Student: One arginine on this target meets a tyrosine, a tryptophan and a glutamate of the antibody at once. The target is a Pseudomonadota protein containing an Ada DNA repair metal-binding domain, and its sequence is: MPIEDPSCEDPARLWRAVQTRDRTQDGAFVYGVRTTGIYCRPSCPSRLALRQHVTFHSDWIAAEADGLRACLRCRPREGTQAKS

The starting antibody Fv is: VH: EVQLVESGAEVKKPGASVKVSCKASGYTSTDYYMHWVRQAPGQRLEWMGWINVHSGGTKYSQKFQDRVTITRDTSASTAYMELSSLRSEDTAIYYCAREYGWEEDELYYYPYAYIEYWGQGTLVTVSS VL: QSALTQPASVSGSPGQSITISCTGTSSDIGFSDYVSWFQQHPGKAPKLMLYDVSKRASGVSSRFSGSKSGNTASLTISGLQAEDEADYYCSSLDKGHRWVFGGGTKLTVL

Here is the predicted structure of the unmutated complex.
């Protein structure tokens, strides 16, 4: 991402929410792990993946369109209900 | 204890379809992905696809995507694999296999992508 | 798309160590650490031995160990026993999130 692009700050904020397992962000986005093919809610208790393998998605529909599948522990499809 | 019990052997003619069942016990089936893997006589294992037993979502290998359908019946704890337009090269043992999910007694787990428990296999023979 | 490459056969004497290789590409073995090894005796379903490259499945002897370097994973069996005679398969998750298997290696204990 270009350093001058304001949107680059959003990934860092999203990553911090994942690192801290911030439940207030559940339903706001999901994150994917390219190496497992799994996407999770921000508060997922699973061990953190390497940042370089992490992608961010606006919702579970976008993540599944990108070929990811739901984490069975945190069930991130259910976490998007609060946004609707 | 985890058990996966598959339906019995089948003999089919070319062009027919086969539907193999896999009944799960000893765990909550909706907490795990179920895979289907086949093995022709003397050949390697071939991954066919998986199903999210909770949602019913599936993913198929490119080789089989036009002919395979994986489904489940959550009330019966049973997954199904149907292969259509059978050919002689489809003669194989078809396995269901449970992917590792998560265990309650772990403080944390990393989402692992590995196949753990296997059914006994179902021999499907396709002959004219 | 691509299959993992294993030697067709390996052999060893009781008590020896043997190693089975599993070579893929940067799109599978080289992409992630989701590499598994399965043991299959004749007429039986495969049994998971190792996952995540080197972690042993429950009840698997410490004689089984695994490693990975670049695009090649390895299964090592030390203290070879007659019961280890079987077919061994590796598997990996590729970057398209599909499972790929190796061609299998027949281990003979002489």
């Amino acid at each position: 991402m270009p350093i001058e692009d304001p949107s680059c700050e959003d990934p860092a904020r999203l990553w911090r929410a994942v690192q801290t397992r911030d439940r207030t962000q559940d339903g706001a986005f999901v994150y994917g792990v390219r190496t497992t093919g799994i996407y999770c809610r921000p508060s997922c208790p699973s061990r953190l993946a390497l940042r370089q393998h992490v992608t961010f998605h606006s919702d579970w529909i976008a993540a599944e369109a990108d070929g990811l599948r739901a984490c069975l522990r945190c069930r991130p499809r259910e976490g998007t209900q609060a946004k609707s | 204890e985890v058990q996966l019990v598959e339906s019995g052997a089948e003999v089919k003619k070319p062009g027919a379809s086969v539907k193999v069942s896999c009944k799960a016990s000893g765990y909550t089936s909706t907490d795990y992905y179920m895979h289907w893997v086949r093995q022709a006589p003397g050949q390697r294992l071939e991954w066919m696809g998986w199903i999210n037993v909770h949602s019913g979502g599936t993913k198929y290998s490119q080789k089989f995507q036009d002919r395979v359908t994986i489904t489940r019946d959550t009330s019966a704890s049973t997954a199904y694999m149907e292969l259509s337009s059978l050919r002689s090269e489809d003669t194989a043992i078809y396995y269901c296999a449970r992917e590792y999910g998560w265990e309650e007694d772990e403080l944390y787990y990393y989402p692992y992508a590995y196949i753990e428990y296997w059914g006994q296999g179902t021999l499907v023979t396709v002959s004219s | 798309q691509s299959a993992l490459t294993q030697p067709a056969s390996v052999s060893g004497s009781p008590g020896q160590s043997i190693t089975i290789s599993c070579t893929g590409t940067s799109s599978d073995i080289g992409f992630s650490d989701y590499v598994s090894w399965f043991q299959q005796h004749p007429g039986k379903a495969p049994k998971l031995m190792l996952y995540d490259v080197s972690k042993r499945a429950s009840g698997v002897s410490s004689r089984f160990s695994g490693s990975k370097s670049g695009n090649t994973a390895s299964l090592t069996i030390s203290g070879l026993q007659a019961e280890d005679e079987a077919d061994y398969y590796c598997s990996s998750l590729d970057k398209g999130h599909r499972w790929v298997f190796g061609g299998g290696t027949k281990l003979t204990v002489l």

Which arginine is it?

Tutor: Arg69, in a site made mostly of loops and rich in arginines. Antibody residues carry VH or VL, the others belong to the target, and numbering runs sequentially along each chain. All the structures and binding outcomes here are computed by a model, not measured.

Student: What about swapping VH aspartate 31 to glutamine and VH tyrosine 109 to aspartate?

Tutor: VH Asp31, in CDR-H1, forms a salt bridge with Arg75, and VH Tyr109, in CDR-H3, rests against Arg73. This mutant underperforms in silico against the template, meaning the best design so far. It has no reliable pose. Losing the salt bridge may hurt, but the two swaps cannot be separated.

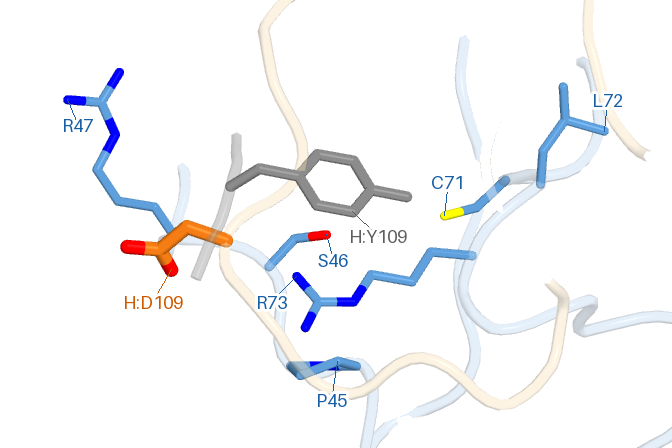
VH tyrosine 109 to aspartate near Arg47 and Arg73, overlaid on the template's pose, with the old side chain gray, the new one orange and target residues blue. In every panel, a dashed line is a polar contact in that particular model; some don't hold up in repeat predictions, and the text doesn't count them.

Student: And VL leucine 93 to alanine with VL histidine 97 to aspartate?

Tutor: Both sit in CDR-L3. The leucine touches Thr36, while the histidine lies against Gly37 and hydrogen-bonds to the Arg34 backbone. By the model, the mutant is less likely to bind. Its placement is uncertain, though shorter side chains may fall short of this patch.

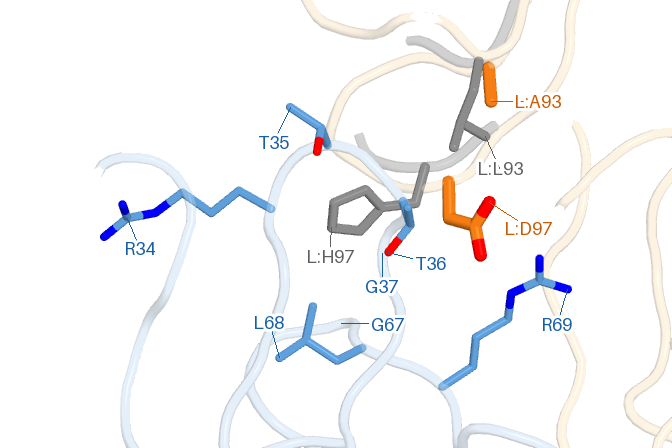
VL leucine 93 to alanine and histidine 97 to aspartate near Arg34, Thr36 and Gly37, overlaid on the template's pose.

Student: How about VH aspartate 31 to glycine with VL histidine 97 to serine?

Tutor: That replaces the partners of Arg75 and the Arg34 backbone, and the mutant underperforms in silico. No dependable structure emerges, so either loss could be responsible.

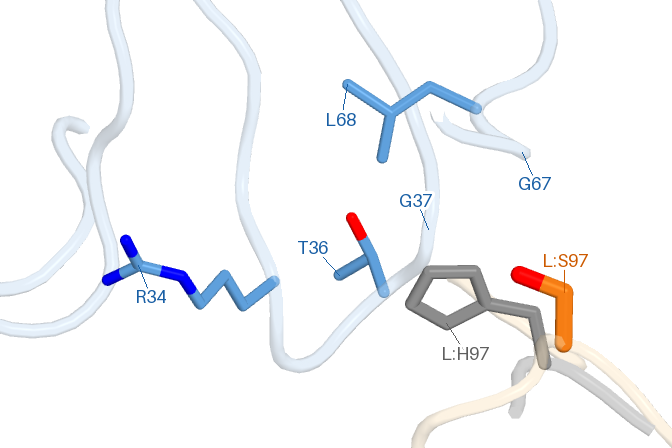
VL histidine 97 to serine near Arg34 and Gly37, overlaid on the template's pose.

Student: What of VH tyrosine 33 to histidine and VH proline 111 to isoleucine?

Tutor: The CDR-H1 tyrosine lies against Arg69 and Leu72 and hydrogen-bonds to the Ala70 backbone. The CDR-H3 proline contacts Ile38. The model rates binding less likely, with no trustworthy pose to show why.

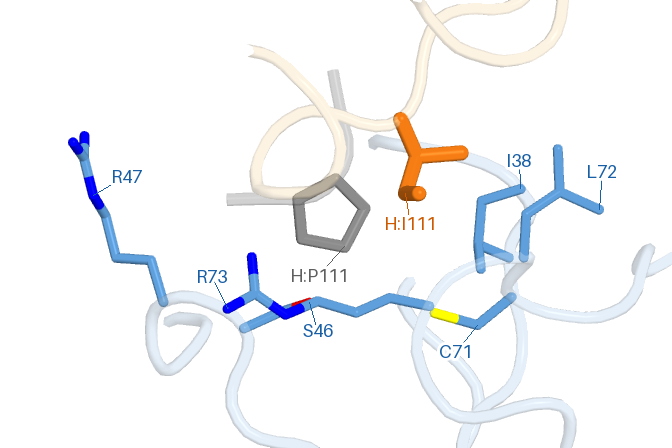
VH proline 111 to isoleucine near Ile38, Leu72 and Arg73.

Student: Suppose we swap VH histidine 54 to glutamate and VL tryptophan 99 to glutamate?

Tutor: The histidine, in CDR-H2, leans on Arg75, and the tryptophan, in CDR-L3, grazes Arg69. This mutant outperforms in silico and becomes the template. VH Glu54 forms a salt bridge with Arg75, despite the like-charged Glu78 nearby. VL Glu99 makes no lasting contact, and VH Tyr112 now meets Thr36. The salt bridge is a plausible cause, but neither swap is tested alone.

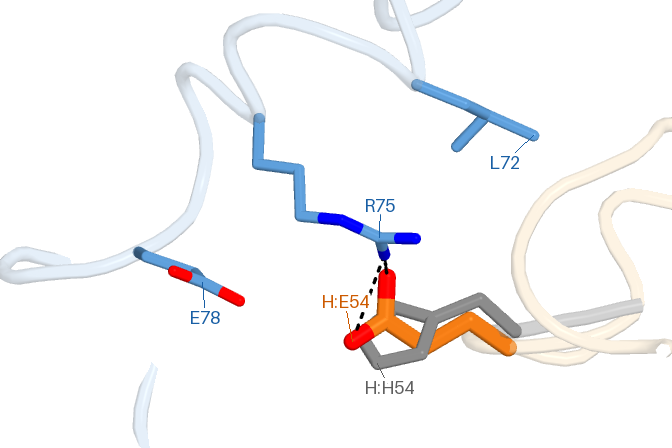
VH histidine 54 to glutamate near Leu72, Arg75 and Glu78.

Student: What does VH valine 53 to proline do?

Tutor: This CDR-H2 valine has no consistent contact with the target. The mutant is more likely to bind, by the model, so the proline is kept. It only brushes Leu72, but VH Glu54 now also rests against Arg75, and VH Tyr109 against Pro45. Proline restricts the backbone and may steady the loop carrying the glutamate.

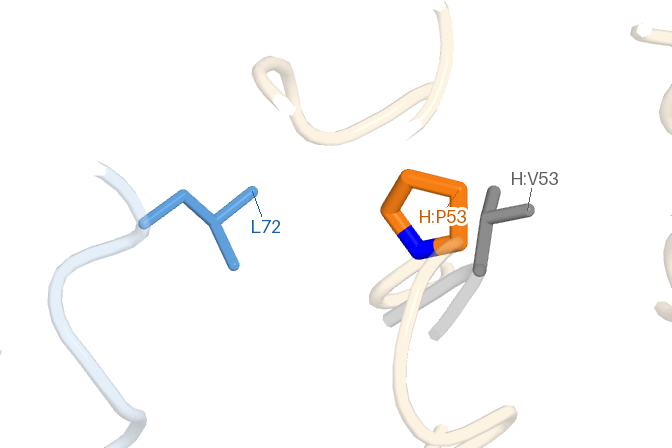
VH valine 53 to proline beside Leu72.

Student: And VH tyrosine 33 to isoleucine with VH tyrosine 109 to phenylalanine?

Tutor: VH Tyr33 holds Arg69, Ala70 and Leu72. VH Tyr109 touches Pro45, Ser46 and Arg73 and shares a backbone hydrogen bond with Arg47. In silico, the mutant underperforms by a wide margin. VH Phe109 retains Arg47 and Arg73, VH Ile33 retains only Leu72, and VL Phe31 loses Arg34. The missing ring and hydroxyl at VH 33 are the likelier cause, although both positions lose contacts.

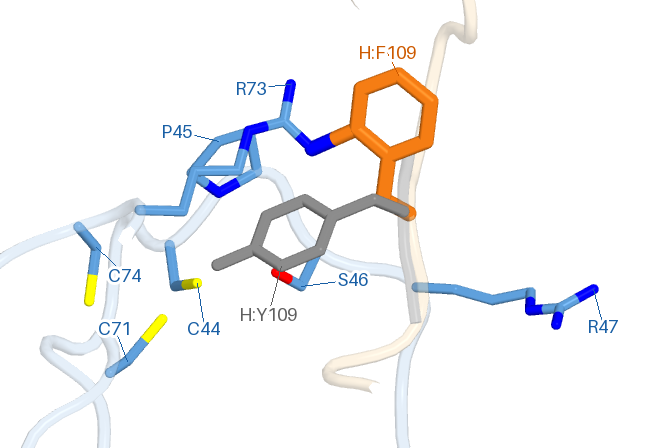
VH tyrosine 109 to phenylalanine near Pro45, Ser46, Arg47 and Arg73.

Student: What about VL tyrosine 34 to arginine with VL glutamate 99 to tryptophan?

Tutor: The CDR-L1 tyrosine sits against Thr35 and Thr36, while the glutamate has no regular partner. The model finds this mutant more likely to bind, and both swaps enter the template. VL Arg34 only skims the threonines, and the restored VL Trp99 grazes Arg69. Such faint contacts do not explain the gain.

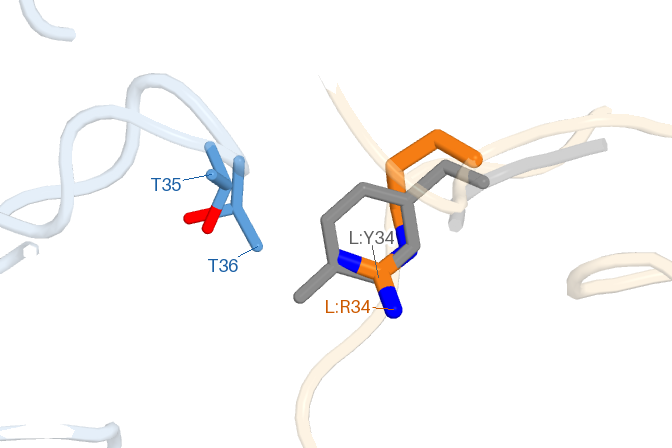
VL tyrosine 34 to arginine beside Thr35 and Thr36.

Student: How does VH tyrosine 33 to aspartate fare with VH serine 55 to methionine?

Tutor: The tyrosine spans Arg69, Ala70 and Leu72, whereas the CDR-H2 serine just reaches Arg77. Binding is far less likely, by the model, and the pose is unresolved. An acid might seem suited to Arg69, but it probably cannot replace the ring's broad surface.

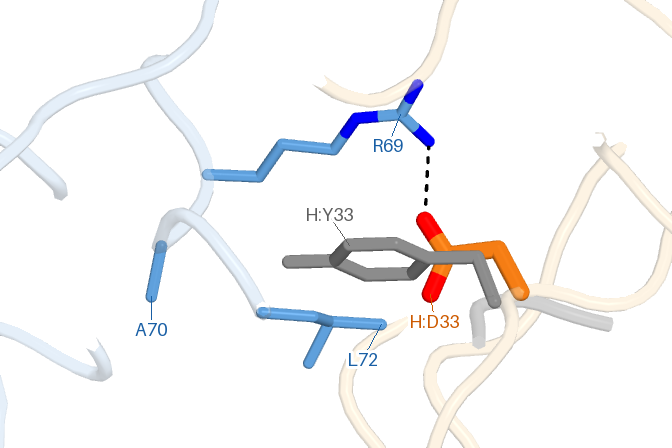
VH tyrosine 33 to aspartate near Arg69, Ala70 and Leu72.

Student: And VH aspartate 31 to asparagine with VH tryptophan 102 to lysine?

Tutor: The aspartate pairs with Arg75, and the CDR-H3 tryptophan lies against Arg73. The mutant underperforms in silico. VH Asn31 makes a hydrogen bond in place of the salt bridge, and VH Lys102 still touches Arg73. Both swaps make the antibody more positive beside arginines, which may be the cost.

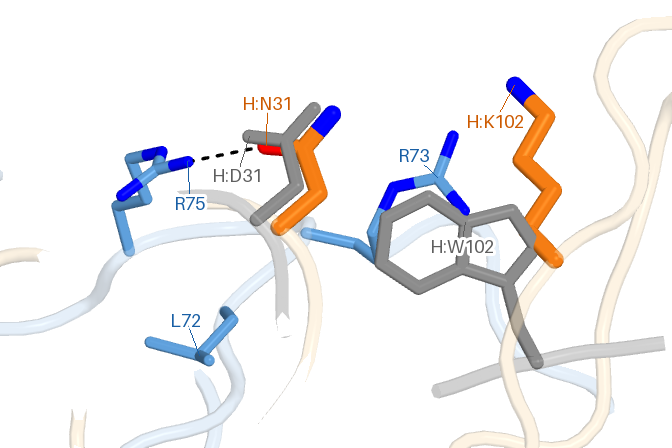
VH aspartate 31 to asparagine and tryptophan 102 to lysine near Leu72, Arg73 and Arg75.

Student: What happens with VH tyrosine 109 to leucine?

Tutor: In this template the tyrosine touches Arg73 and bonds backbone to backbone with Arg47. The mutant performs about equally in silico, so the template stays. The leucine instead rests on Arg47 and Leu48, while VH Tyr110 gains Val33, Thr36 and Ala49. The new contacts may offset the lost ones.

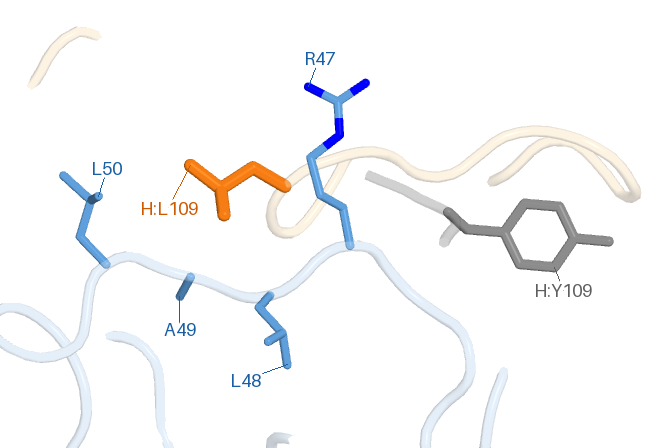
VH tyrosine 109 to leucine near Arg47 and Leu48, with the template overlaid on the new pose.

Student: And VL histidine 97 to aspartate by itself?

Tutor: Here the histidine hydrogen-bonds to the backbones of Arg34 and Gly67 and covers Gly37. By the model, the mutant is much less likely to bind. The aspartate makes only glancing contact with those residues and Thr36. Histidine can donate hydrogen bonds to backbone carbonyls, which the shorter, charged aspartate cannot, and that probably matters.

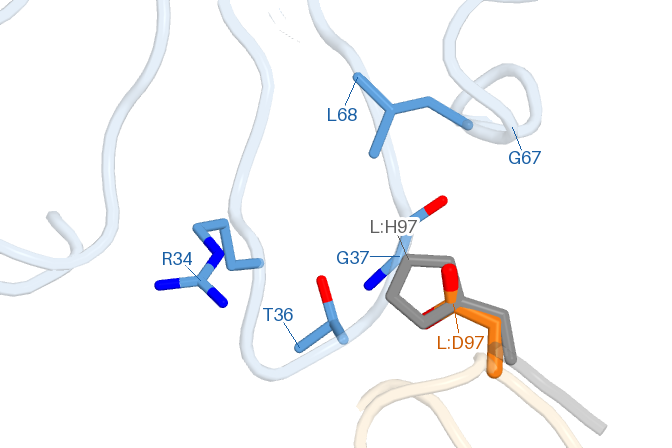
VL histidine 97 to aspartate near Arg34, Gly37 and Gly67.

Student: What about VH tyrosine 33 to serine?

Tutor: This isolates the residue that contacts Arg69, Ala70 and Leu72. The mutant underperforms heavily in silico and cannot be placed with confidence. Serine keeps a hydroxyl, so the ring's bulk and reach appear to be needed.

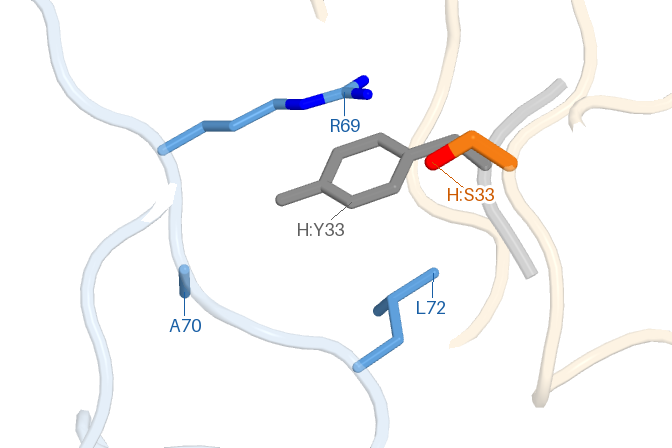
VH tyrosine 33 to serine near Arg69, Ala70 and Leu72.

Student: And VH tyrosine 33 to aspartate with VH tryptophan 102 to isoleucine?

Tutor: These remove the ring on Arg69 and Leu72 and the ring on Arg73. The model makes binding far less likely and settles on no pose. That fits the other mutants lacking VH Tyr33, leaving the tryptophan's share unknown.

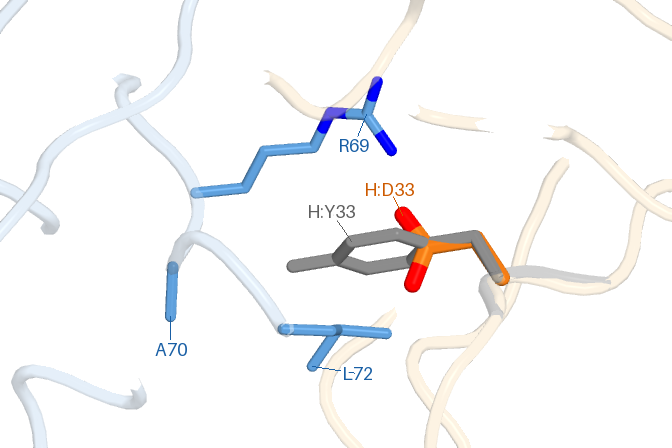
VH tyrosine 33 to aspartate near Arg69, Ala70 and Leu72, overlaid on the template's pose.

Student: How about VH tyrosine 109 to proline with VL serine 32 to glycine?

Tutor: The tyrosine contacts Arg47 and Arg73, and the CDR-L1 serine meets Thr35. The mutant is about as likely to bind, by the model, and is not adopted. VH Pro109 merely brushes Arg47, as VL Gly32 does Thr35, suggesting that neither original side chain is essential.

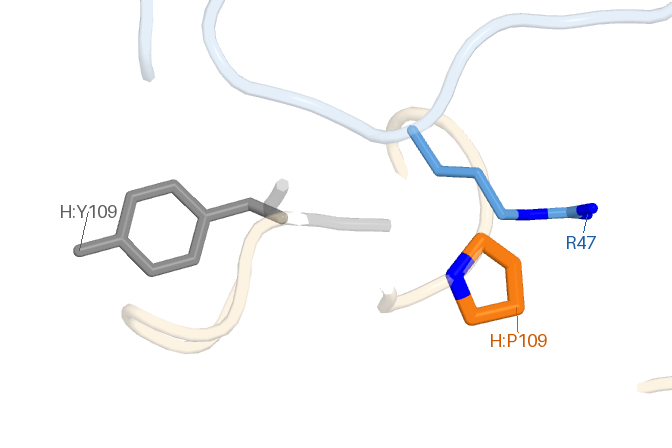
VH tyrosine 109 to proline beside Arg47, with the template overlaid on the new pose.

Student: And VH tyrosine 109 to proline alone?

Tutor: The tyrosine again starts with Arg47 and Arg73 as partners. In silico the mutant is roughly level with the template, which stays. Proline preserves both the backbone hydrogen bond and the Arg73 contact, so neither seems to require an aromatic ring.

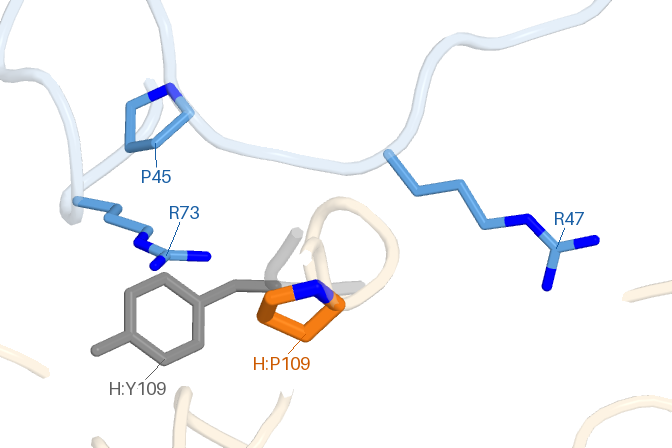
VH tyrosine 109 to proline near Pro45, Arg47 and Arg73.

Student: Which design ranks highest overall?

Tutor: The one carrying VH Glu54, VH Pro53 and VL Arg34, with VL Trp99 as at the start. By the model, it is far more likely to bind than the starting design, and its interface is predicted with confidence. Its sequence is: VH: EVQLVESGAEVKKPGASVKVSCKASGYTSTDYYMHWVRQAPGQRLEWMGWINPESGGTKYSQKFQDRVTITRDTSASTAYMELSSLRSEDTAIYYCAREYGWEEDELYYYPYAYIEYWGQGTLVTVSS VL: QSALTQPASVSGSPGQSITISCTGTSSDIGFSDRVSWFQQHPGKAPKLMLYDVSKRASGVSSRFSGSKSGNTASLTISGLQAEDEADYYCSSLDKGHRWVFGGGTKLTVL

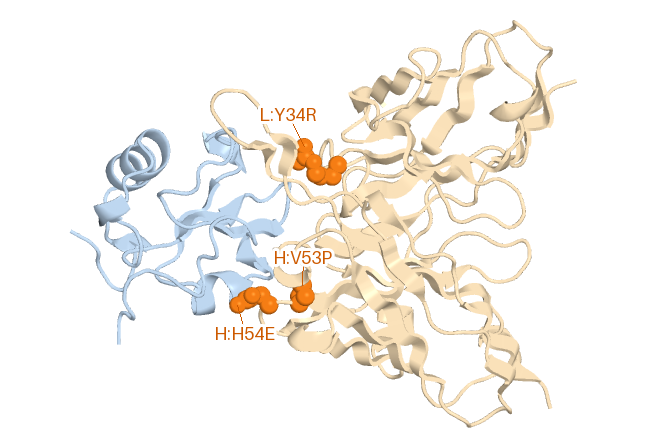
The whole final complex, with the target pale blue, the antibody pale orange and side chains that differ from the start as orange spheres.

Student: So what does this target want from a binder?

Tutor: The predictions most clearly favor tyrosine at VH 33, against Arg69, Ala70 and Leu72, and histidine at VL 97, bonding to the Arg34 and Gly67 backbones. They also favor proline at VH 53 and, on evidence from paired swaps, acids at VH 31 and VH 54 around Arg75. VH Trp50 and VH Glu99 flank Arg69 but are never varied. VH Trp102 covers Arg73, and VL Phe31 and VL Leu93 line the stretch from Arg34 to Thr36, though their individual worth is unknown. VH 109 is tolerant, accepting leucine or proline.

The predictions argue against replacing VH Tyr33, shifting the charge toward positive beside Arg73 and Arg75, or adding acids simply because the site is rich in arginines. An acid seems to suit a position where it can pair with an arginine without displacing a well-seated tyrosine or a hydrogen bond to the target's backbone.